A binder for the PpiC domain of the foldase PrsA from Clostridium kluyveri faces a chemically mixed surface. The site has a short helical stretch rich in alanine, with leucine, tyrosine and charged residues around it. Small side chains offer little to grip, and covering a charge costs energy unless something replaces its water.

The target sequence is PNKMHLAHILVKTEDEAKKVKKRLDDGEDFAKVAKEVSQDTASKDNGGDLGTVNYDNSGYDADFMAGALALKEGAISAPVKSSFGYHIIKCIK

The starting binder, an 85-residue miniprotein, is QYFSEKERLLARLFLEIMVRYFEGEEEDYETNMNVLKQIVKAMDYKDLKELIRELGKEKGKSDEIIKKVLKDLEEIHKIVEEEEQ

Here is the predicted structure of the unmutated complex.
């Protein structure tokens, strides 16, 4: 299937993204961190949730989608740079 | 011969990222080396190479651009092999 349920946290700098990744690896709740720091106002208050993303849909940045497609269910990406800044991406399912 | 939709999409994304770099866009592909490495790890190297060739031609990219993308793919592949040893 060409669909993934994704969430993300968007920050401006690589250093910020690395700190977010470490907080998540240390066990902090993804939704809590998204609400605290994400620059994506559309998703930050809903756990960073982007809903079901069809990766044939060209509305998402190529770097973002490449980072997301490599993730297994439940996994959280390393920082991924796009034209919007730096993403930490979670594959919910 | 038969590639999954995911394999074709991964190859397409690799090509798009690399072409963006070669066509003078401002994004630094070294910053997203981890993304490129993840694609290389996710696919058989020969399959990825074949798909990039096919997709480059389909997208009307010059042979020169396709060669540059394939050269960088080879370098990234070598890095991935060294890290996995």
């Amino acid at each position: 299937p060409n669909k993934m349920h994704l969430a993300h946290i968007l920050v401006k700098t690589e250093d910020e993204a690395k700190k977010v990744k470490k907080r998540l690896d240390d066990g902090e709740d993804f939704a809590k961190v998204a609400k605290e720091v994400s620059q994506d106002t559309a998703s930050k208050d809903n756990g960073g949730d982007l809903g079901t993303v069809n990766y044939d849909n060209s509305g998402y940045d190529a770097d973002f989608m490449a980072g997301a497609l490599a993730l297994k269910e439940g996994a959280i990406s390393a920082p991924v740079k796009s034209s919007f800044g730096y993403h930490i991406i979670k594959c919910i399912k | 011969q038969y590639f999954s939709e995911k394999e074709r999409l991964l190859a397409r994304l690799f090509l798009e990222i690399m072409v963006r770099y070669f066509e003078g866009e401002e994004e630094d592909y070294e910053t997203n080396m981890n993304v490129l490495k993840q694609i290389v790890k996710a696919m058989d190297y020969k399959d990825l190479k074949e798909l990039i060739r096919e997709l480059g031609k389909e997208k009307g990219k010059s042979d020169e651009i396709i060669k540059k993308v394939l050269k960088d793919l080879e370098e990234i592949h070598k890095i991935v092999e060294e890290e996995e040893q």

All structures and outcomes here come from computation, and none has been tested by experiment. The starting design cannot be placed on the target with confidence. Each change is named by its position in the binder and is made on the best design so far.

## Step 1: E5N+R20H

Two charged residues on the binder's first helix, neither with a known partner, become largely neutral. Relative to the start, E5N+R20H weakens the predicted association. The pose is still uncertain, so no contact explains the loss, and both changes are dropped.

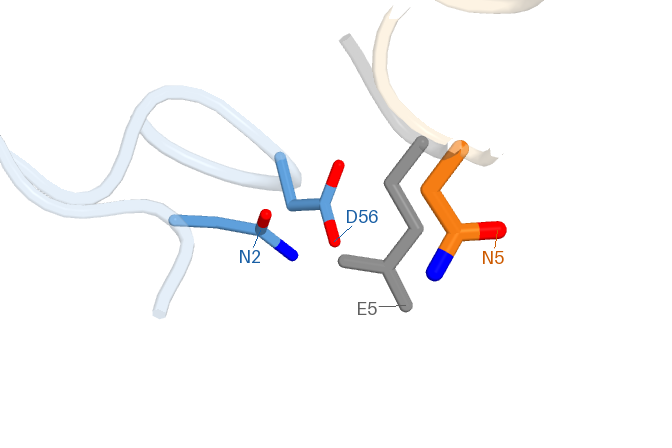
E5N is shown with target N2 and D56, with the old side chain in gray, the new one in orange and target residues in blue. Dashes in these pictures mark polar contacts in a single prediction; a bond that most other predictions lack is treated as absent in the text.

## Step 2: E5Y+L9Y+N32Q

Tyrosines replace E5 and L9 on helix 1, and N32 on helix 2 grows by a methylene. Once these are in the sequence, predicted affinity is lower. The added aromatic surface brings no dependable docking, and the start is retained.

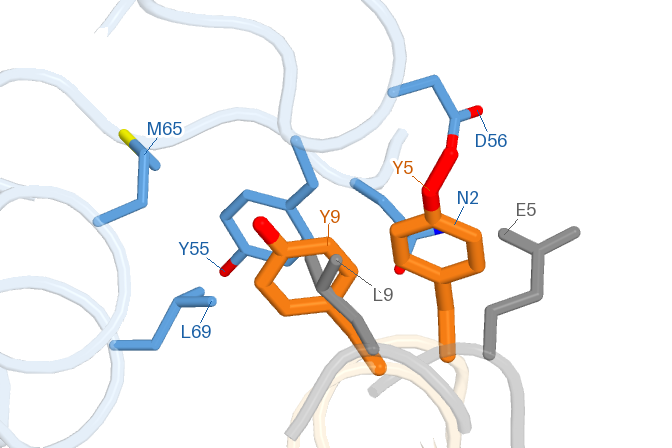
L9Y and E5Y are shown with target N2, Y55, D56, M65 and L69.

## Step 3: E5D+R20E+E27D

Two glutamates shorten, one of them in the loop between the first two helices, and the charge at position 20 reverses. The binder's modelled hold loosens. It is now more acidic, which might be unwelcome near the target's aspartates, but there is no reliable pose to check that against. The changes are discarded.

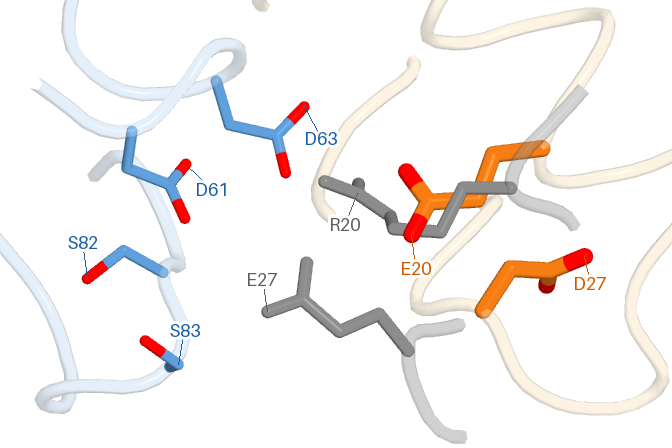
R20E and E27D are shown with target D61, D63, S82 and S83.

## Step 4: K6H+L10M+N32D

On helix 1, a lysine gives way to histidine and a leucine to the more flexible methionine, while helix 2 gains an acid. The computed complex seems more loosely bound. Its geometry remains unresolved, and none of the three is kept.

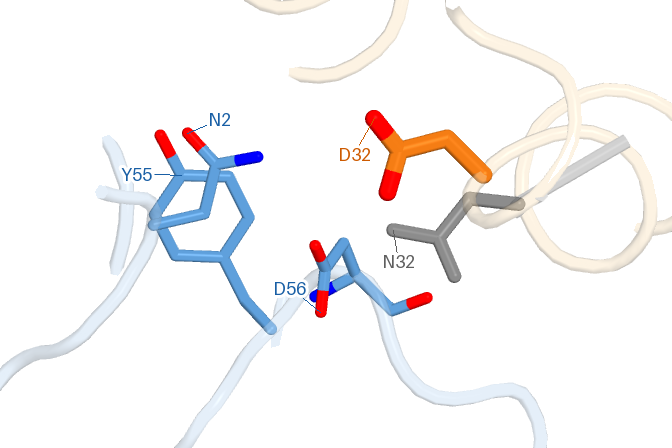
N32D is shown with target N2, Y55 and D56, with the old binder laid onto the new pose.

## Step 5: L9M+V35I

These are conservative hydrophobic swaps, one on each of the first two helices. Against the start, they are predicted to make a poorer binder. Neither residue can be assigned a contact, and both revert.

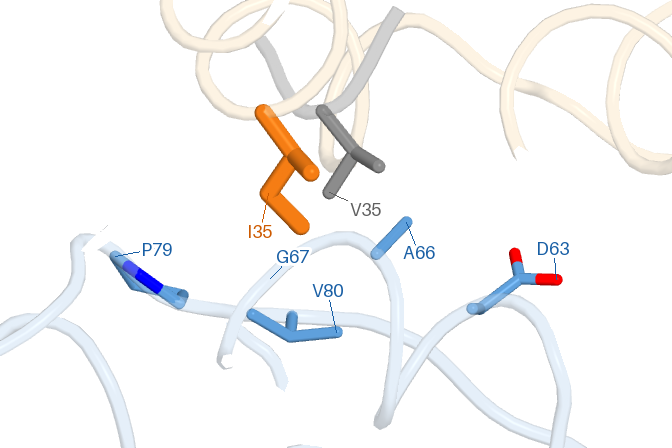
V35I is shown with target D63, A66, G67, P79 and V80.

## Step 6: E5M+T31N

Methionine replaces the acid at position 5, and T31 on helix 2 trades its branched side chain for an amide. The pair weakens the computed association. Without a credible pose the cause is unclear, and the start remains the best design so far.

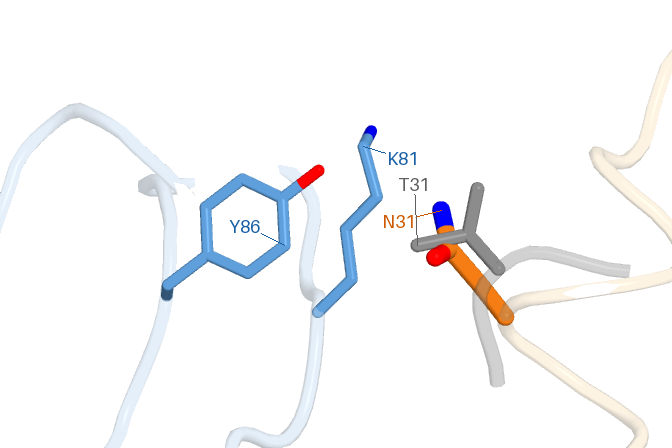
T31N is shown with target K81 and Y86.

## Step 7: K6G+L13F

Helix 1 loses a side chain at position 6 and gains a ring at 13. Affinity is expected to be lower. Glycine could destabilize the helix, or phenylalanine could be too bulky, but the uncertain model cannot distinguish these possibilities. Both are set aside.

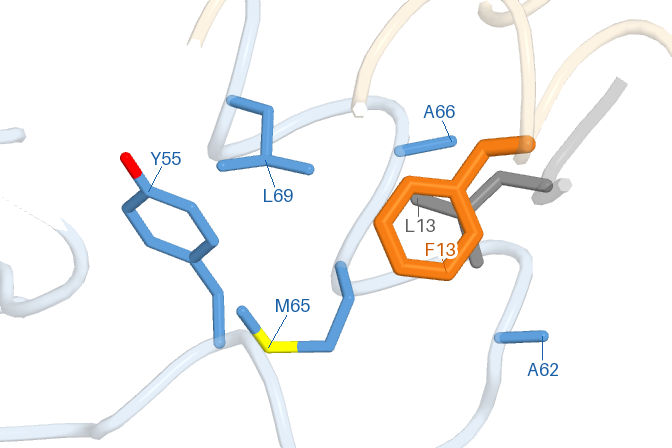
L13F is shown with target Y55, A62, M65, A66 and L69.

## Step 8: E5K+I17R

Two positive charges enter helix 1, replacing an acid and a hydrophobic residue. The predicted hold on the target loosens. Extra positive charge in these places does not settle the binder on the site, and the start stands.

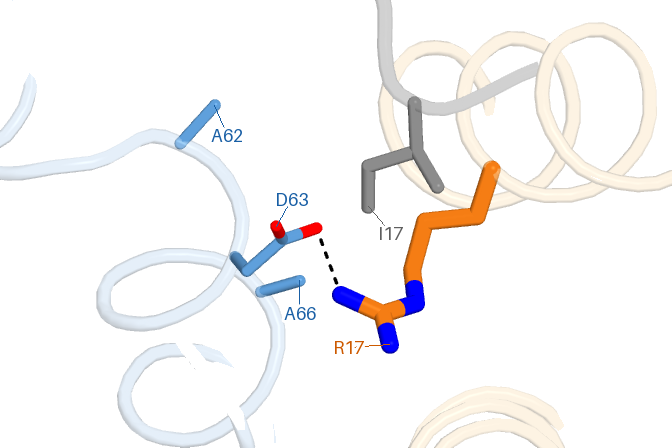
I17R is shown with target A62, D63 and A66.

## Step 9: E5N+K6W+L10Y

Asparagine returns at position 5, now with two large aromatics close by on helix 1. In the model, the complex seems more loosely bound. As in step 2, more rings yield no trustworthy interface, and they are not carried forward.

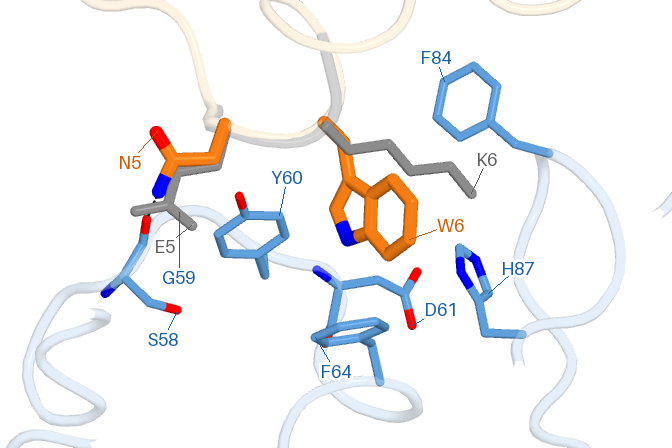
K6W and E5N are shown with target S58, G59, Y60, D61, F64, F84 and H87, with the old binder laid onto the new pose.

## Step 10: N32K+V35E

Opposite charges go in about a turn apart on helix 2, where they could pair with each other. The result is predicted to be a poorer binder. Losing the hydrophobic valine may matter, though no contacts are available to show it. The pair is rejected.

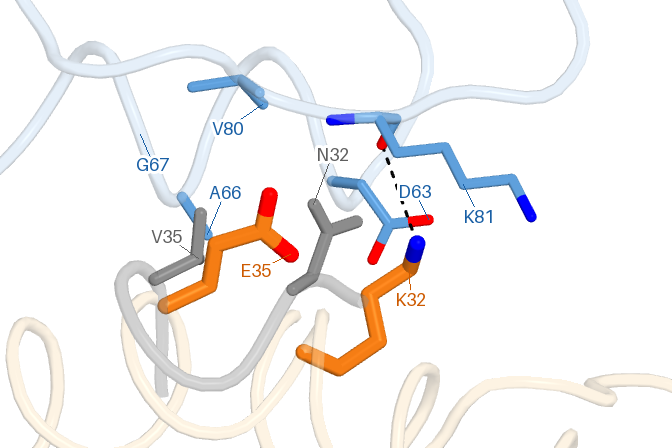
V35E and N32K are shown with target D63, A66, G67, V80 and K81.

## Step 11: E5V+L10F+I39V

Helix 1 becomes more hydrophobic, and I39 on helix 2 loses a carbon. Relative to the start, the modelled association weakens. The binder still has no definite placement, and the sequence reverts.

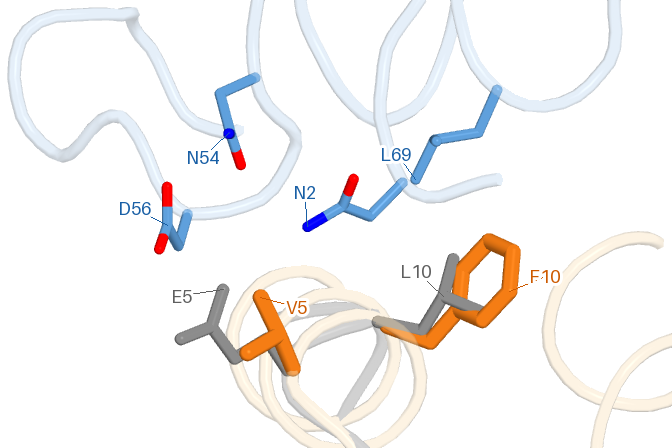
E5V and L10F are shown with target N2, N54, D56 and L69, with the old binder laid onto the new pose.

## Step 12: I17R+V35T

Arginine is tried again at position 17, alongside a threonine that keeps the shape of V35 but adds a hydroxyl. Predicted affinity is lower. Both changes give up hydrophobic surface, a possible cause that the unsettled pose cannot confirm. Neither is retained.

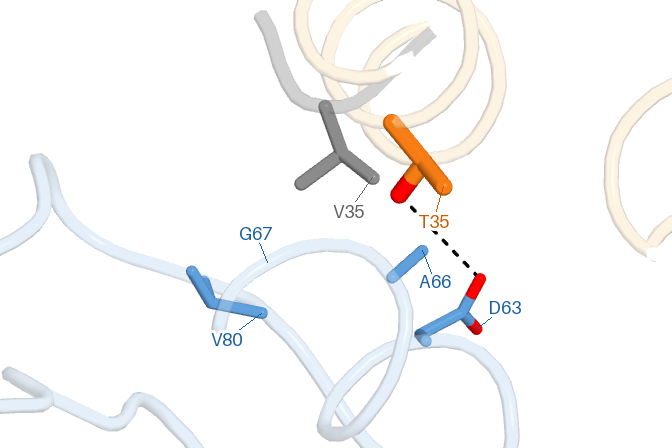
V35T is shown with target D63, A66, G67 and V80.

## Step 13: E5M+L13A

Methionine is tried again at position 5, and L13, further along helix 1, is trimmed to alanine. Neither original residue has a known partner. The predicted hold tightens greatly, and this becomes the best design so far.

There is now a pose worth reading. Binder M5 lies against target N2 and D56, while A13 just grazes target A66. Methionine plausibly offers a flexible, neutral surface where glutamate would face another acid. Removing the acid is evidently not enough, however, since every earlier variant at position 5 lost ground, including E5M with T31N. Alanine at 13 may let the helix approach more closely, which would fit the loss with phenylalanine in step 7. Neither change is tested alone, so the gain belongs to the pair.

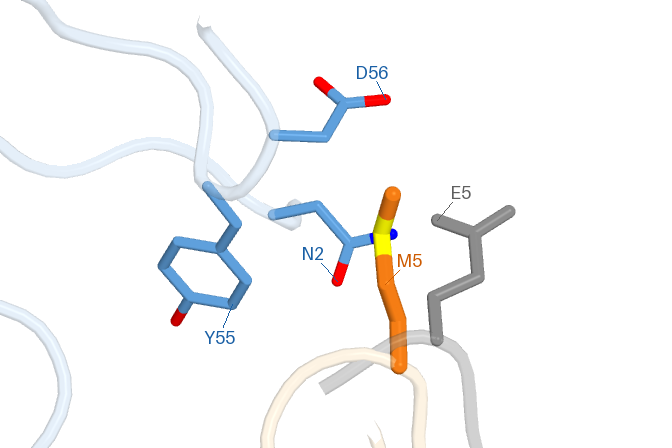
E5M is shown with target N2, Y55 and D56.

## Step 14: K6R+V35L

Binder K6 rests against target Y55 and L69 and hydrogen-bonds to the backbone of L69. On helix 2, V35 covers target A66, G67 and V80. With K6R+V35L, the predicted complex seems more tightly bound, and both changes are kept.

R6 preserves the lysine's contacts, including the backbone bond, and its flat guanidinium may suit this spot somewhat better. L35 now meets target D63 and A66. The surroundings shift too: binder L10 gains contact with target A66, M5 leaves target N2, and binder N34 and Q38 lose, respectively, their packing and backbone hydrogen bond with target A78. The benefit may come from a better seating of both helices around target A66, with leucine also being a better helix former than valine.

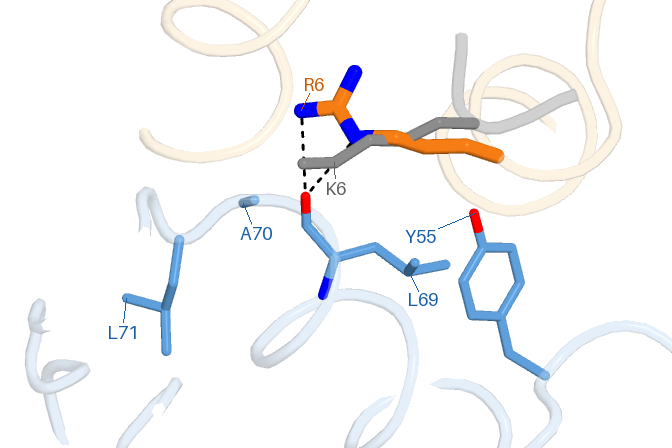
K6R is shown with target Y55, L69, A70 and L71.

## Step 15: R8K+T31V+Q38A

Binder R8 on helix 1 has no lasting contact with the target. On helix 2, T31 hydrogen-bonds to target E14 and leans on V80, while Q38 only brushes target A70. Against the best design so far, the three changes are predicted to make a better binder, and they are carried forward.

K8 stays clear of the target, and A38 still only brushes A70. The visible difference is at V31, which gives up the hydrogen bond and nestles against target E14, P79 and Y86. Binder M5 also regains target N2, and binder D28 no longer sits close to the like charge of target E14. Nonpolar packing against proline and tyrosine may be worth more here than the hydroxyl, consistent with the loss when asparagine was tried in step 6. No variant isolates the valine, though.

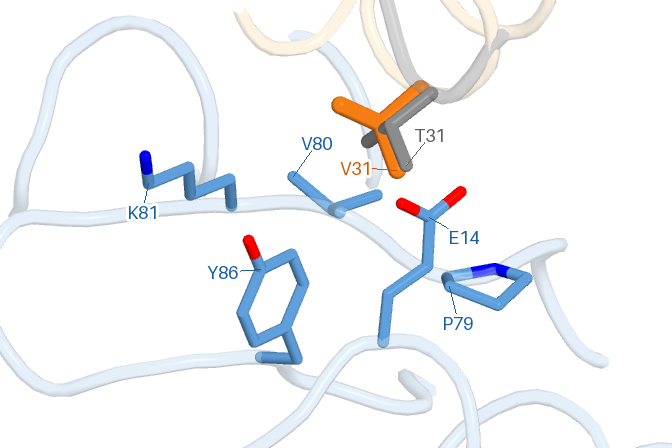
T31V is shown with target E14, P79, V80, K81 and Y86.

## Step 16: I17H+I39F

Both isoleucines make only glancing contacts, binder I17 with target D63, and I39 with target A66 and A70. Replacing them with rings greatly weakens the predicted association, and both changes are dropped.

The pose becomes uncertain again, so there are no new contacts to read. Phenylalanine may find no room above the target's alanines, or either change may disturb the packing between the binder's own helices. Light contact with the target does not mean that a position is free to vary.

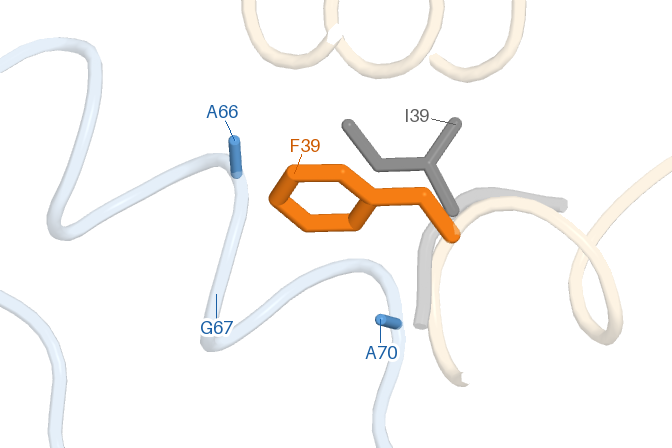
I39F is shown with target A66, G67 and A70.

## Step 17: E30A+N34T

On helix 2, binder E30 forms a salt bridge with target K18 but also lies near the like charge of target E14. N34 skims target A78. Once E30A+N34T is in the sequence, predicted affinity is much lower, and the pair is discarded.

A30 makes no persistent contact, and T34 skims A78 as before. Binder V31 picks up target K81, but D28 loses its hydrogen bond to target Y86. The lost salt bridge and hydrogen bond probably outweigh any relief from repulsion, although threonine, a modest helix former, could share the blame.

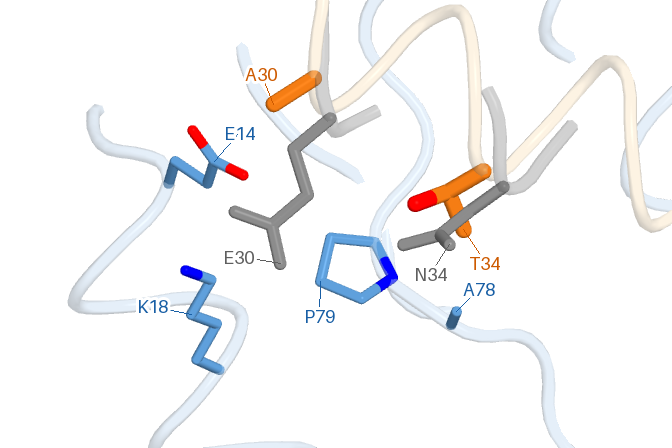
E30A and N34T are shown with target E14, K18, A78 and P79.

## What the predictions favor

The best design overall comes from step 15 and carries E5M+K6R+R8K+L13A+T31V+V35L+Q38A. It is predicted to bind far better than the start, with a confidently modelled interface.

Its sequence is QYFSMREKLLARAFLEIMVRYFEGEEEDYEVNMNLLKAIVKAMDYKDLKELIRELGKEKGKSDEIIKKVLKDLEEIHKIVEEEEQ

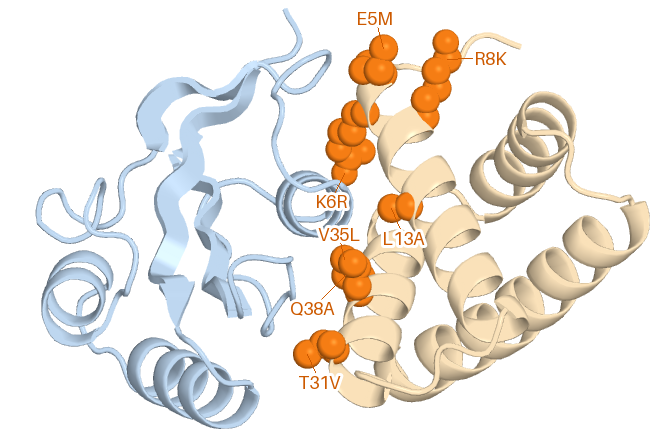
The whole final complex is shown with the target in pale blue, the binder in pale orange and the side chains that differ from the start as orange spheres.

The predictions favor aliphatic side chains over the target's helical patch. Binder L9 meets target Y55 and L69, L10 spans target A66, L69 and A70, L35 covers target D63 and A66, and A42 sits against target A70. Alanine at binder position 13 appears to leave room for this close approach. At one end, a flexible, neutral M5 lies along target N2, Y55 and D56, and the long R6 contacts Y55 and L69 while hydrogen-bonding to the L69 backbone. At the other, a compact, nonpolar V31 fits against target E14, P79 and Y86.

Around this center, the models favor matched charges. Binder R20 pairs with target D63, binder E30 with target K18, and binder D28 with target K81, with a further hydrogen bond from D28 to target Y86.

The changes to avoid appear to be rings at binder positions 9, 10, 13, 17 and 39, polar replacements at 17 and 35, and removal of the charges at 20 and 30. These cautions come from combined changes, many on a binder with no settled pose, so they are tendencies. On balance, this target is predicted to prefer a close-fitting aliphatic face with its bordering salt bridges intact.